# Reading a minibinder interface on the methyltransferase RsmD

The target is 16S rRNA (guanine(966)-N(2))-methyltransferase RsmD from Chloroflexota: MPLRVIAGSARGVRLQTPRGSATRPTSARLRESLFGMLEAADADLSSVLDLYAGSGALGIEALSRGAGRCVFVESSRRVCRVLRDNLERAGMSDRGEVVSGRIGRWRAHEDDRFTLVLADPPYDDGGAWRAIERAIEGAIAPGALIAVEHAARNQAPAALGGCAVWRRRRQGDGAIAAYRCLVSREEAEEPQP

The starting minibinder has 63 residues: NQRIVRQRIEMLQAALAVLREQLAKIPPGSELARAIRQHIRDIQVELQMAKDELEQLKREANQ

Backbone model:
């Protein structure tokens, strides 16, 4: 199946897929459902993080829909080259930053203050949830959303980094678990009498 | 499948616990407290729907 940007300024642009992708035919529909949900919630796309970025389809979709910037993290240098080409195809190279990094080791800087985190880890990676938590610890803005694709047969955790599950979407064998980070450390502190 | 639905119920109950703990730390009447209470209500609806689904699956399994 060709991979295309669904909406926004790069709508219809064809993206290259990394060799060996296990993408199911319903992945485009799940991506559409995710971004429809984000739009309905008036999500803040100012600063986006795309973990396990692969082709960059999630982060590039966000950029096409008006995201201010996106950092893409991908461990394979070969896949990073495909991702950079996709950014160029979509006309988004000036707002996209590609980082070659292993999610289990790579950490966002606390100054990043991401408003949206997107992640599409391999379905068979049981450690991905903890790796995502570690990668974003201290680096998300209050009110941020975190959306993680996972196999529909697997259970997503009730919370991710202290952010409770907010919404779920399912399409075929894939699902999105979305988390909302309403509480900041400052807002969680109870004033002393 | 009953197992999947039971796991979803457990997950939603755990999410409520997280939200209630967060709410307890927030000044009452704040905009944030209102947003957390709305999130709790949304999860409560999902939880009831999951409980209803489990009961339907149990009835179907007994036929």
């Amino acid at each position: 199946m060709p991979l295309r940007v669904i909406a926004g300024s790069a709508r219809g642009v064809r993206l290259q897929t990394p060799r060996g992708s296990a993408t199911r035919p319903t992945s485009a529909r799940l991506r559409e459902s995710l971004f429809g949900m984000l739009e309905a919630a008036d999500a803040d796309l100012s600063s986006v993080l795309d973990l396990y970025a692969g082709s960059g389809a999630l982060g590039i979709e966000a950029l096409s829909r008006g995201a201010g910037r996106c950092v893409f993290v991908e461990s394979s240098r070969r896949v990073c080259r495909v991702l950079r080409d996709n950014l160029e195809r979509a006309g988004m190279s000036d707002r996209g930053e590609v980082v070659s990094g292993r999610i289990g080791r790579w950490r966002a800087h606390e100054d990043d203050r991401f408003t949206l985190v997107l992640a599409d880890p391999p379905y068979d990676d049981g450690g991905a949830w903890r790796a995502i938590e570690r990668a974003i610890e201290g680096a998300i803005a209050p009110g941020a959303l975190i959306a993680v694709e996972h196999a529909a047969r697997n259970q997503a955790p009730a919370a991710l980094g202290g952010c409770a599950v907010w919404r779920r979407r399912r399409q075929g064998d894939g699902a999105i678990a979305a988390y909302r980070c309403l509480v900041s450390r400052e807002e969680a502190e109870e004033p002393q009498p | 499948n009953q197992r999947i639905v039971r796991q979803r119920i457990e997950m939603l109950q755990a999410a409520l616990a997280v939200l209630r703990e967060q709410l307890a730390k927030i000044p009452p009447g704040s905009e944030l407290a209102r947003a957390i209470r709305q999130h709790i209500r949304d999860i409560q609806v999902e939880l009831q729907m999951a409980k209803d689904e489990l009961e339907q699956l149990k009835r179907e399994a007994n036929q």

The site centres on the target strand running from A164 to R170, which offers nonpolar side chains at one end and a run of arginines at the other. Target loops around Q155, G162 and L182 flank it, and the binder lays two helices against this surface. Every residue cited with a number above 150 belongs to the target, and the rest belong to the binder.

All structures and effects on binding described here come from computation, not experiment. Each round compares a variant with the parent sequence, meaning the best design up to that point.

## Round 1: H39D

H39, on binder helix 2, rests against target A164 and W166 and hydrogen bonds to the backbone of V165. With aspartate here, the modelled interaction gets much weaker, and no reliable binding mode emerges. A short, charged side chain probably cannot reproduce the ring's combination of packing and hydrogen bonding.

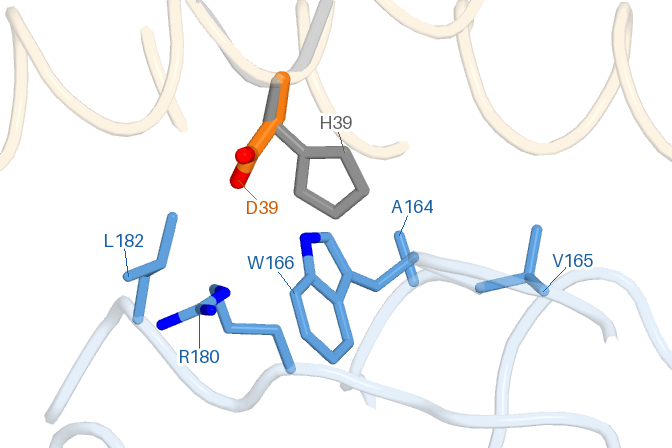
H39D overlaid on the parent pose near target A164, V165 and W166, with the old side chain gray, the new one orange and target residues blue. Each close-up shows one of several predicted models, with close polar atoms joined by dashes; only those that persist from model to model count as bonds in the text.

## Round 2: Q22K

On helix 1, Q22 hydrogen bonds to the backbone of target G162 and leans on V183. The lysine variant underperforms badly in silico and cannot be placed with confidence. Glutamine's neutral amide may fit this loop in a way that a charged amine does not.

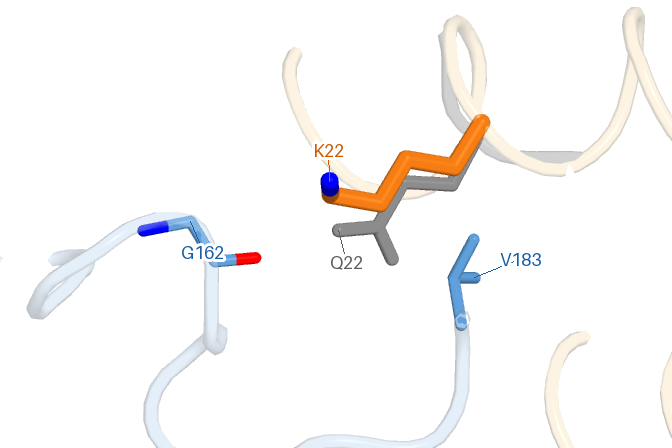
Q22K superimposed on the parent pose, beside target G162 and V183.

## Round 3: M11W/A15F

Both positions lie on helix 1, where M11 packs against target A158 and V165, and A15 just grazes A158, A164 and V165. The pair greatly weakens the modelled interaction, leaving the binder's position uncertain. Two aromatic rings may be too bulky for the space, although their separate effects are unknown.

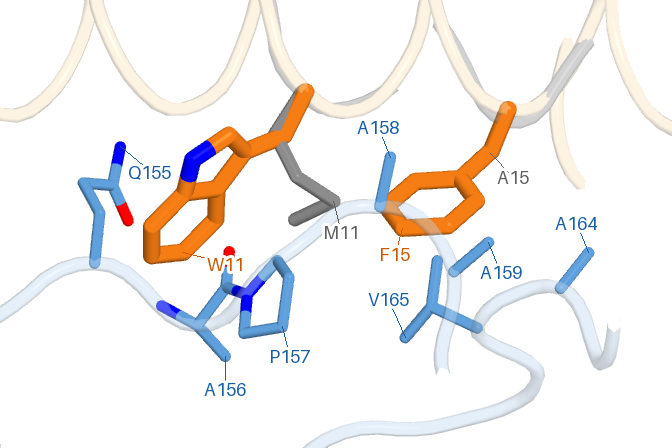
M11W/A15F laid onto the parent pose, with target Q155 to A159, A164 and V165.

## Round 4: M11E

This time M11 changes alone, putting a carboxylate where methionine meets target A158 and V165. In silico, the variant falls far below the parent sequence and has no dependable pose. The likely cause is the cost of stripping water from a charge to set it against a nonpolar patch.

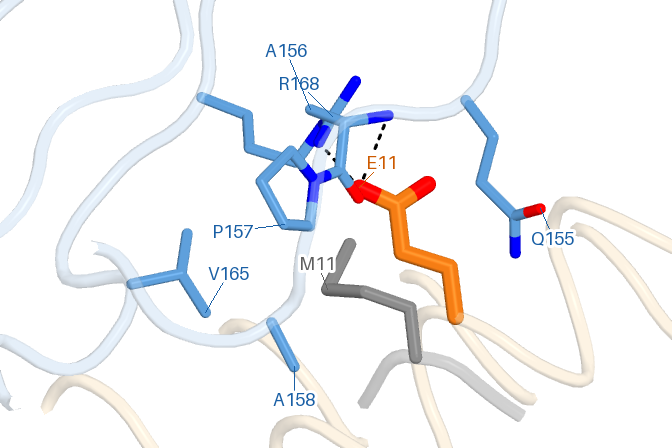
M11E among target Q155 to A158, V165 and R168.

## Round 5: Q22R

Arginine replaces the glutamine that reaches target G162 and V183. The modelled interaction becomes far weaker, with no trustworthy arrangement of the chains. Arginine is a good hydrogen bond donor, so that ability alone seems insufficient without glutamine's size and shape.

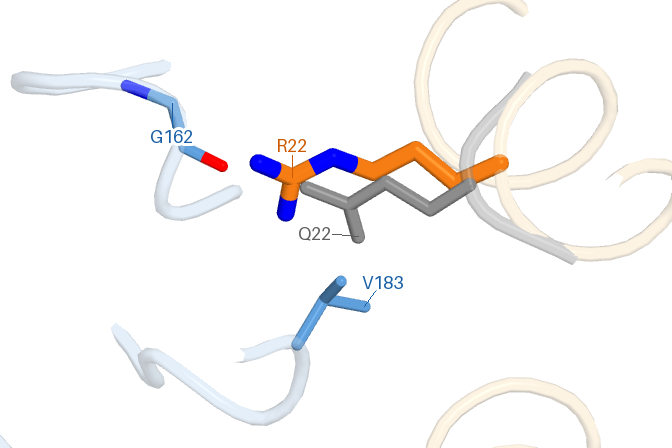
Q22R overlaid on the parent pose next to target G162 and V183.

## Round 6: L32F

L32 joins its helix 2 neighbours A35 and I36 around target L182. Phenylalanine underperforms by a wide margin in silico, and the complex is no longer confidently predicted. Both side chains are hydrophobic, which suggests that a flat, rigid ring is a poor shape for this cluster.

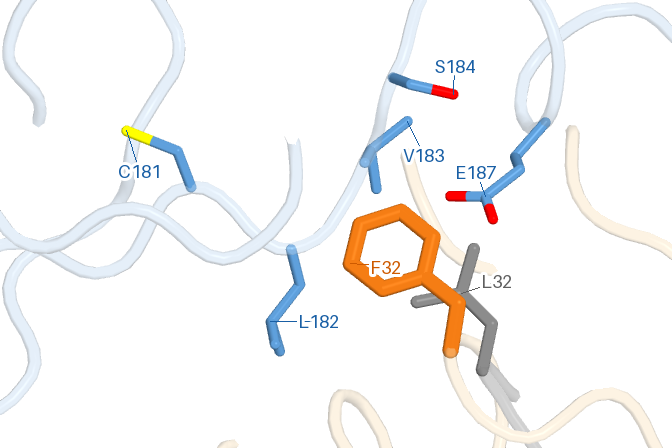
L32F on the parent pose, with target C181 to S184 and E187.

## Round 7: Q22A

Alanine trims away most of the side chain that contacts target G162 and V183. The result is a much weaker modelled interaction and an unresolved pose. Since a small neutral residue fails as the long cations do, loss of the amide and its backbone hydrogen bond is the simplest shared explanation.

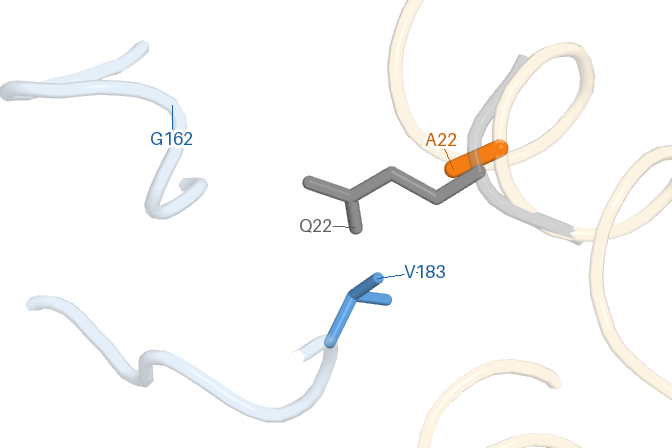
Q22A superimposed on the parent pose near target G162 and V183.

## Round 8: L19F

L19 on helix 1 sits against target A164. This variant heavily underperforms in silico, so the starting design remains the parent sequence. No reliable pose is available, but a ring plausibly prevents the close approach that the target's small alanine allows.

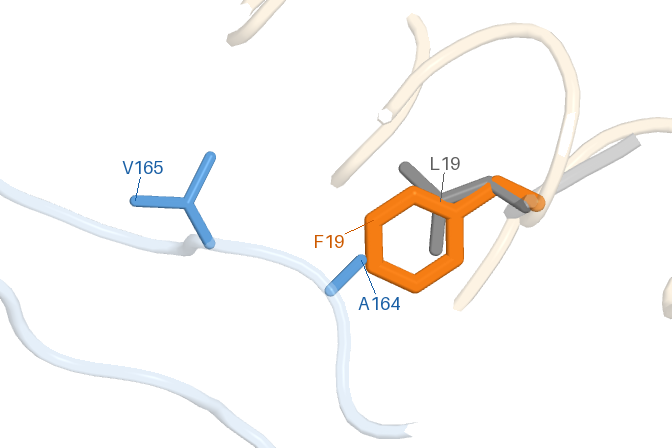
L19F laid onto the parent pose beside target A164 and V165.

## Round 9: I43V

I43 on helix 2 packs against target V165, and valine shortens it by one carbon. The modelled interaction gets much stronger, and I43V is carried forward.

V43 itself only brushes V165 and W166. The gains appear elsewhere: binder M11 meets target P157, while H39 and K25 form hydrogen bonds to the backbones of A164 and A188, respectively. Removing a little bulk may let both helices settle more favorably onto the site.

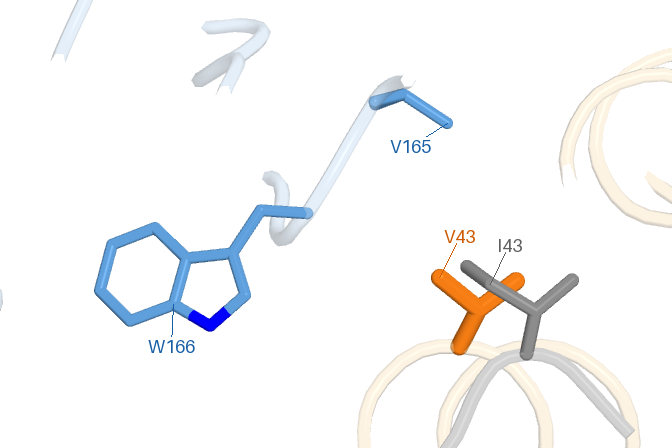
I43V facing target V165 and W166.

## Round 10: E46Q

E46 on helix 2 lies against target R167, and glutamine keeps its shape without its charge. The variant is about level with the parent sequence in silico and is not retained. Q46 hydrogen bonds to the backbone of W166, but binder H39 loses its bond to A164 and D42 loses its packing against W166. These changes may roughly cancel.

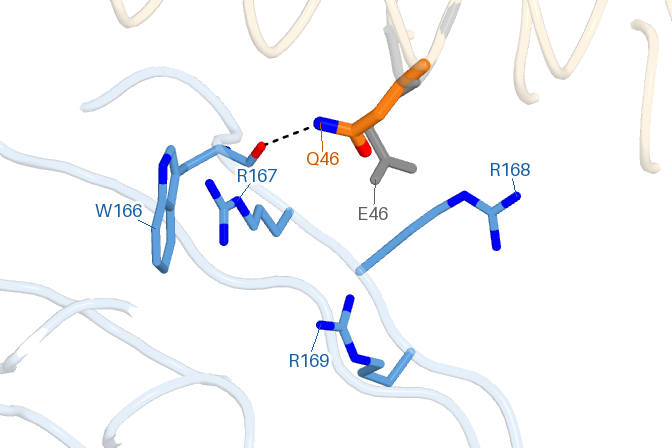
E46Q alongside target W166 to R169.

## Round 11: A15L

A15 makes only glancing contact with target A158, A164 and V165. Leucine sharply weakens the modelled interaction, and no convincing complex results. What looks like room to fill is probably clearance that the helix needs, a reading also consistent with round 3.

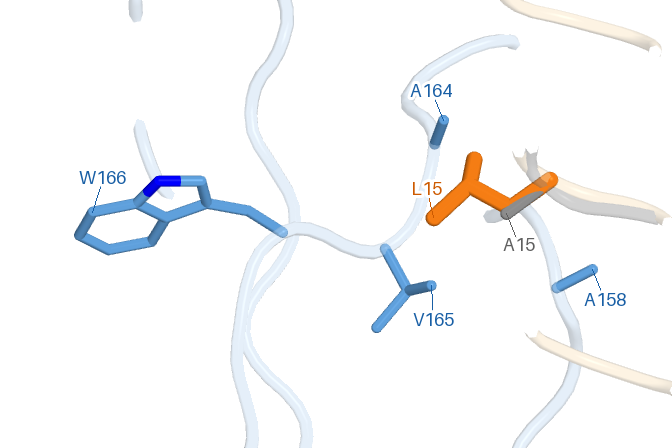
A15L overlaid on the parent pose among target A158, A164, V165 and W166.

## Round 12: A35G/E46K

On helix 2, A35 touches target L182 and E46 touches R167. Together the substitutions underperform severely in silico, without a well-defined pose. Glycine removes a packing methyl group and tends to loosen helices, while lysine brings positive charge toward the target's arginines. Either or both could be responsible.

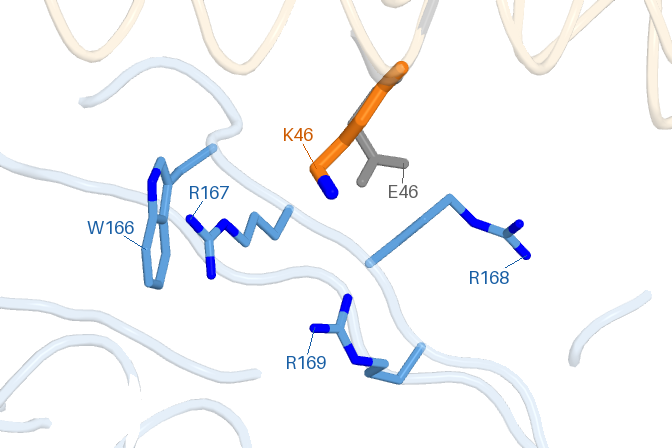
E46K on the parent pose, near target W166 to R169.

## Round 13: E10S/L12Y

On helix 1, E10 has no consistent target contact and L12 only skims V165. The double variant outperforms the parent sequence in silico and takes its place.

Y12 packs against V165 and hydrogen bonds to the backbone of R168, whereas S10 scarcely reaches Q155. Nearby, binder Q7 gains packing against Q155, M11 trades Q155 and P157 for A156 and R168, and H39 loses its bond to A164. Tyrosine's ring and hydroxyl offer a plausible explanation, though this round cannot separate the two substitutions.

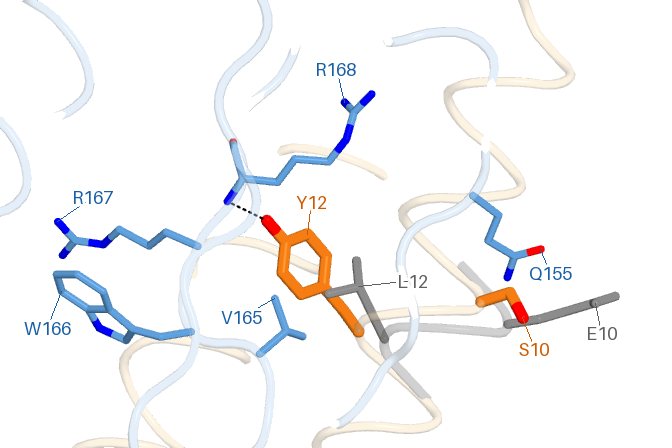
E10S/L12Y with target Q155 and V165 to R168.

## Round 14: R8E

R8 on helix 1 presses against target R168, holding two positive charges close together. Reversing the binder's charge makes the modelled interaction stronger, and R8E joins the parent sequence.

E8 packs against R168 and R170 and forms salt bridges with both. R170 also gains packing from binder I4 and a salt bridge from E53. Replacing repulsion with attraction is the likely source of the improvement.

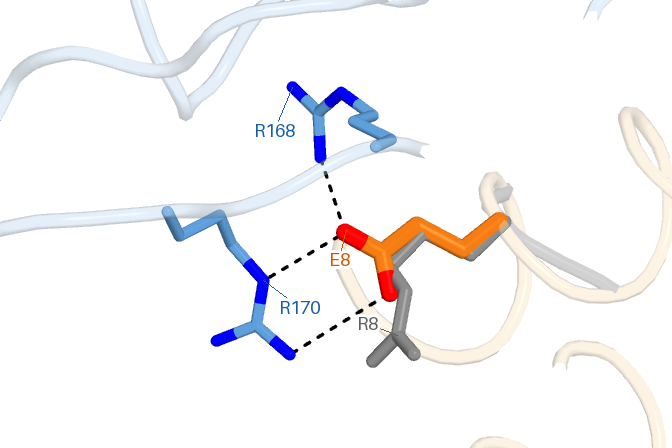
R8E beside target R168 and R170.

## Round 15: I4V

Near the start of helix 1, I4 rests on target R153 and R170. Valine leaves the modelled interaction essentially unchanged, so isoleucine stays. V4 makes only faint contact with A152, R153, R168 and R170, suggesting that close packing at this edge contributes little.

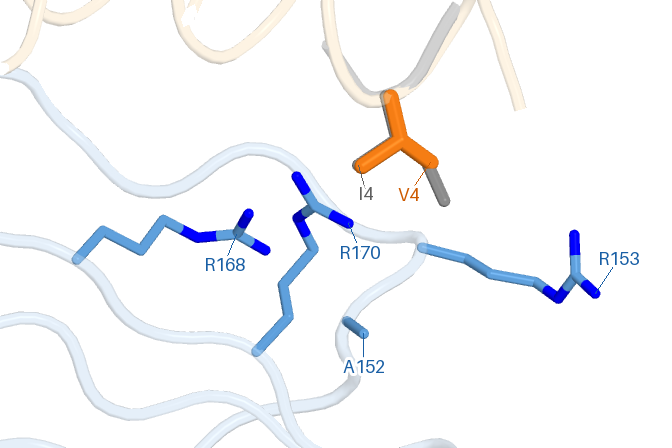
I4V among target A152, R153, R168 and R170.

## Round 16: S10E/E21A

S10, in slight contact with target Q155, reverts to glutamate, while E21, a helix 1 residue with no regular target partner, becomes alanine. In silico the variant roughly matches the parent sequence, which is kept. E10 merely grazes Q155, and A21 finds no steady contact. This tolerance points toward Y12 as the useful change in round 13, provided E21A is not masking an effect.

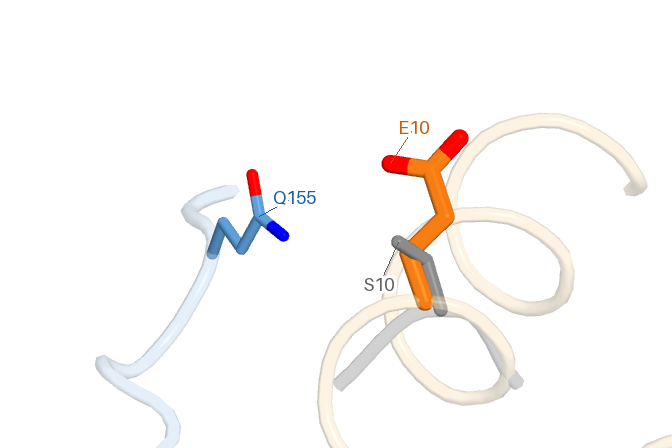
S10E next to target Q155.

## Round 17: E53D

E53 on helix 2 forms a salt bridge with target R170, and aspartate carries the same charge on a shorter arm. The modelled interaction holds about steady, and the substitution is not adopted. D53 hardly reaches R170, so this bridge appears dispensable, perhaps because binder E8 already pairs with that arginine.

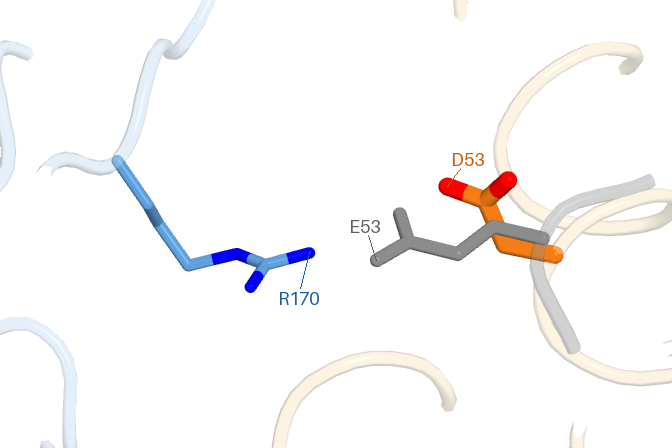
E53D near target R170.

## What this target wants from a binder

The best design overall carries R8E/E10S/L12Y/I43V, has a confidently predicted interface and far outperforms the start in silico.

Its sequence is: NQRIVRQEISMYQAALAVLREQLAKIPPGSELARAIRQHIRDVQVELQMAKDELEQLKREANQ

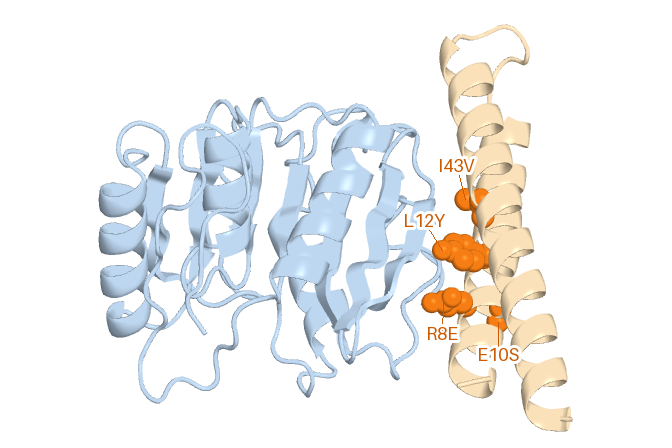
The whole final complex, with the target pale blue, the binder pale orange and the side chains that differ from the start as orange spheres.

The predictions favor a closely fitted core over target A164 to W166. On the binder, that means methionine at 11, leucine at 19 and histidine at 39, with a small alanine at 15 and valine in preference to isoleucine at 43. Beside this core, the aliphatic L32, A35 and I36 surround target L182.

They also favor side chains that hydrogen bond to the target's backbone: H39 to V165, Q22 to G162 and probably Y12 to R168. Opposite target R168 and R170, glutamate is preferred to arginine at position 8. Other acidic positions seem less demanding, since 46 accepts glutamine and 53 accepts aspartate, and positions 4, 10 and 21 also tolerate the substitutions tried.

The changes predicted to harm binding are extra bulk at 15, 19 or 32, negative charge at 11 or 39, and lysine, arginine or alanine in place of Q22. The pairs M11W/A15F and A35G/E46K are likewise disfavored. In these models, the best binder keeps its core side chains compact, preserves its key bonds to the target's backbone and meets the target's arginines with a well-placed acid.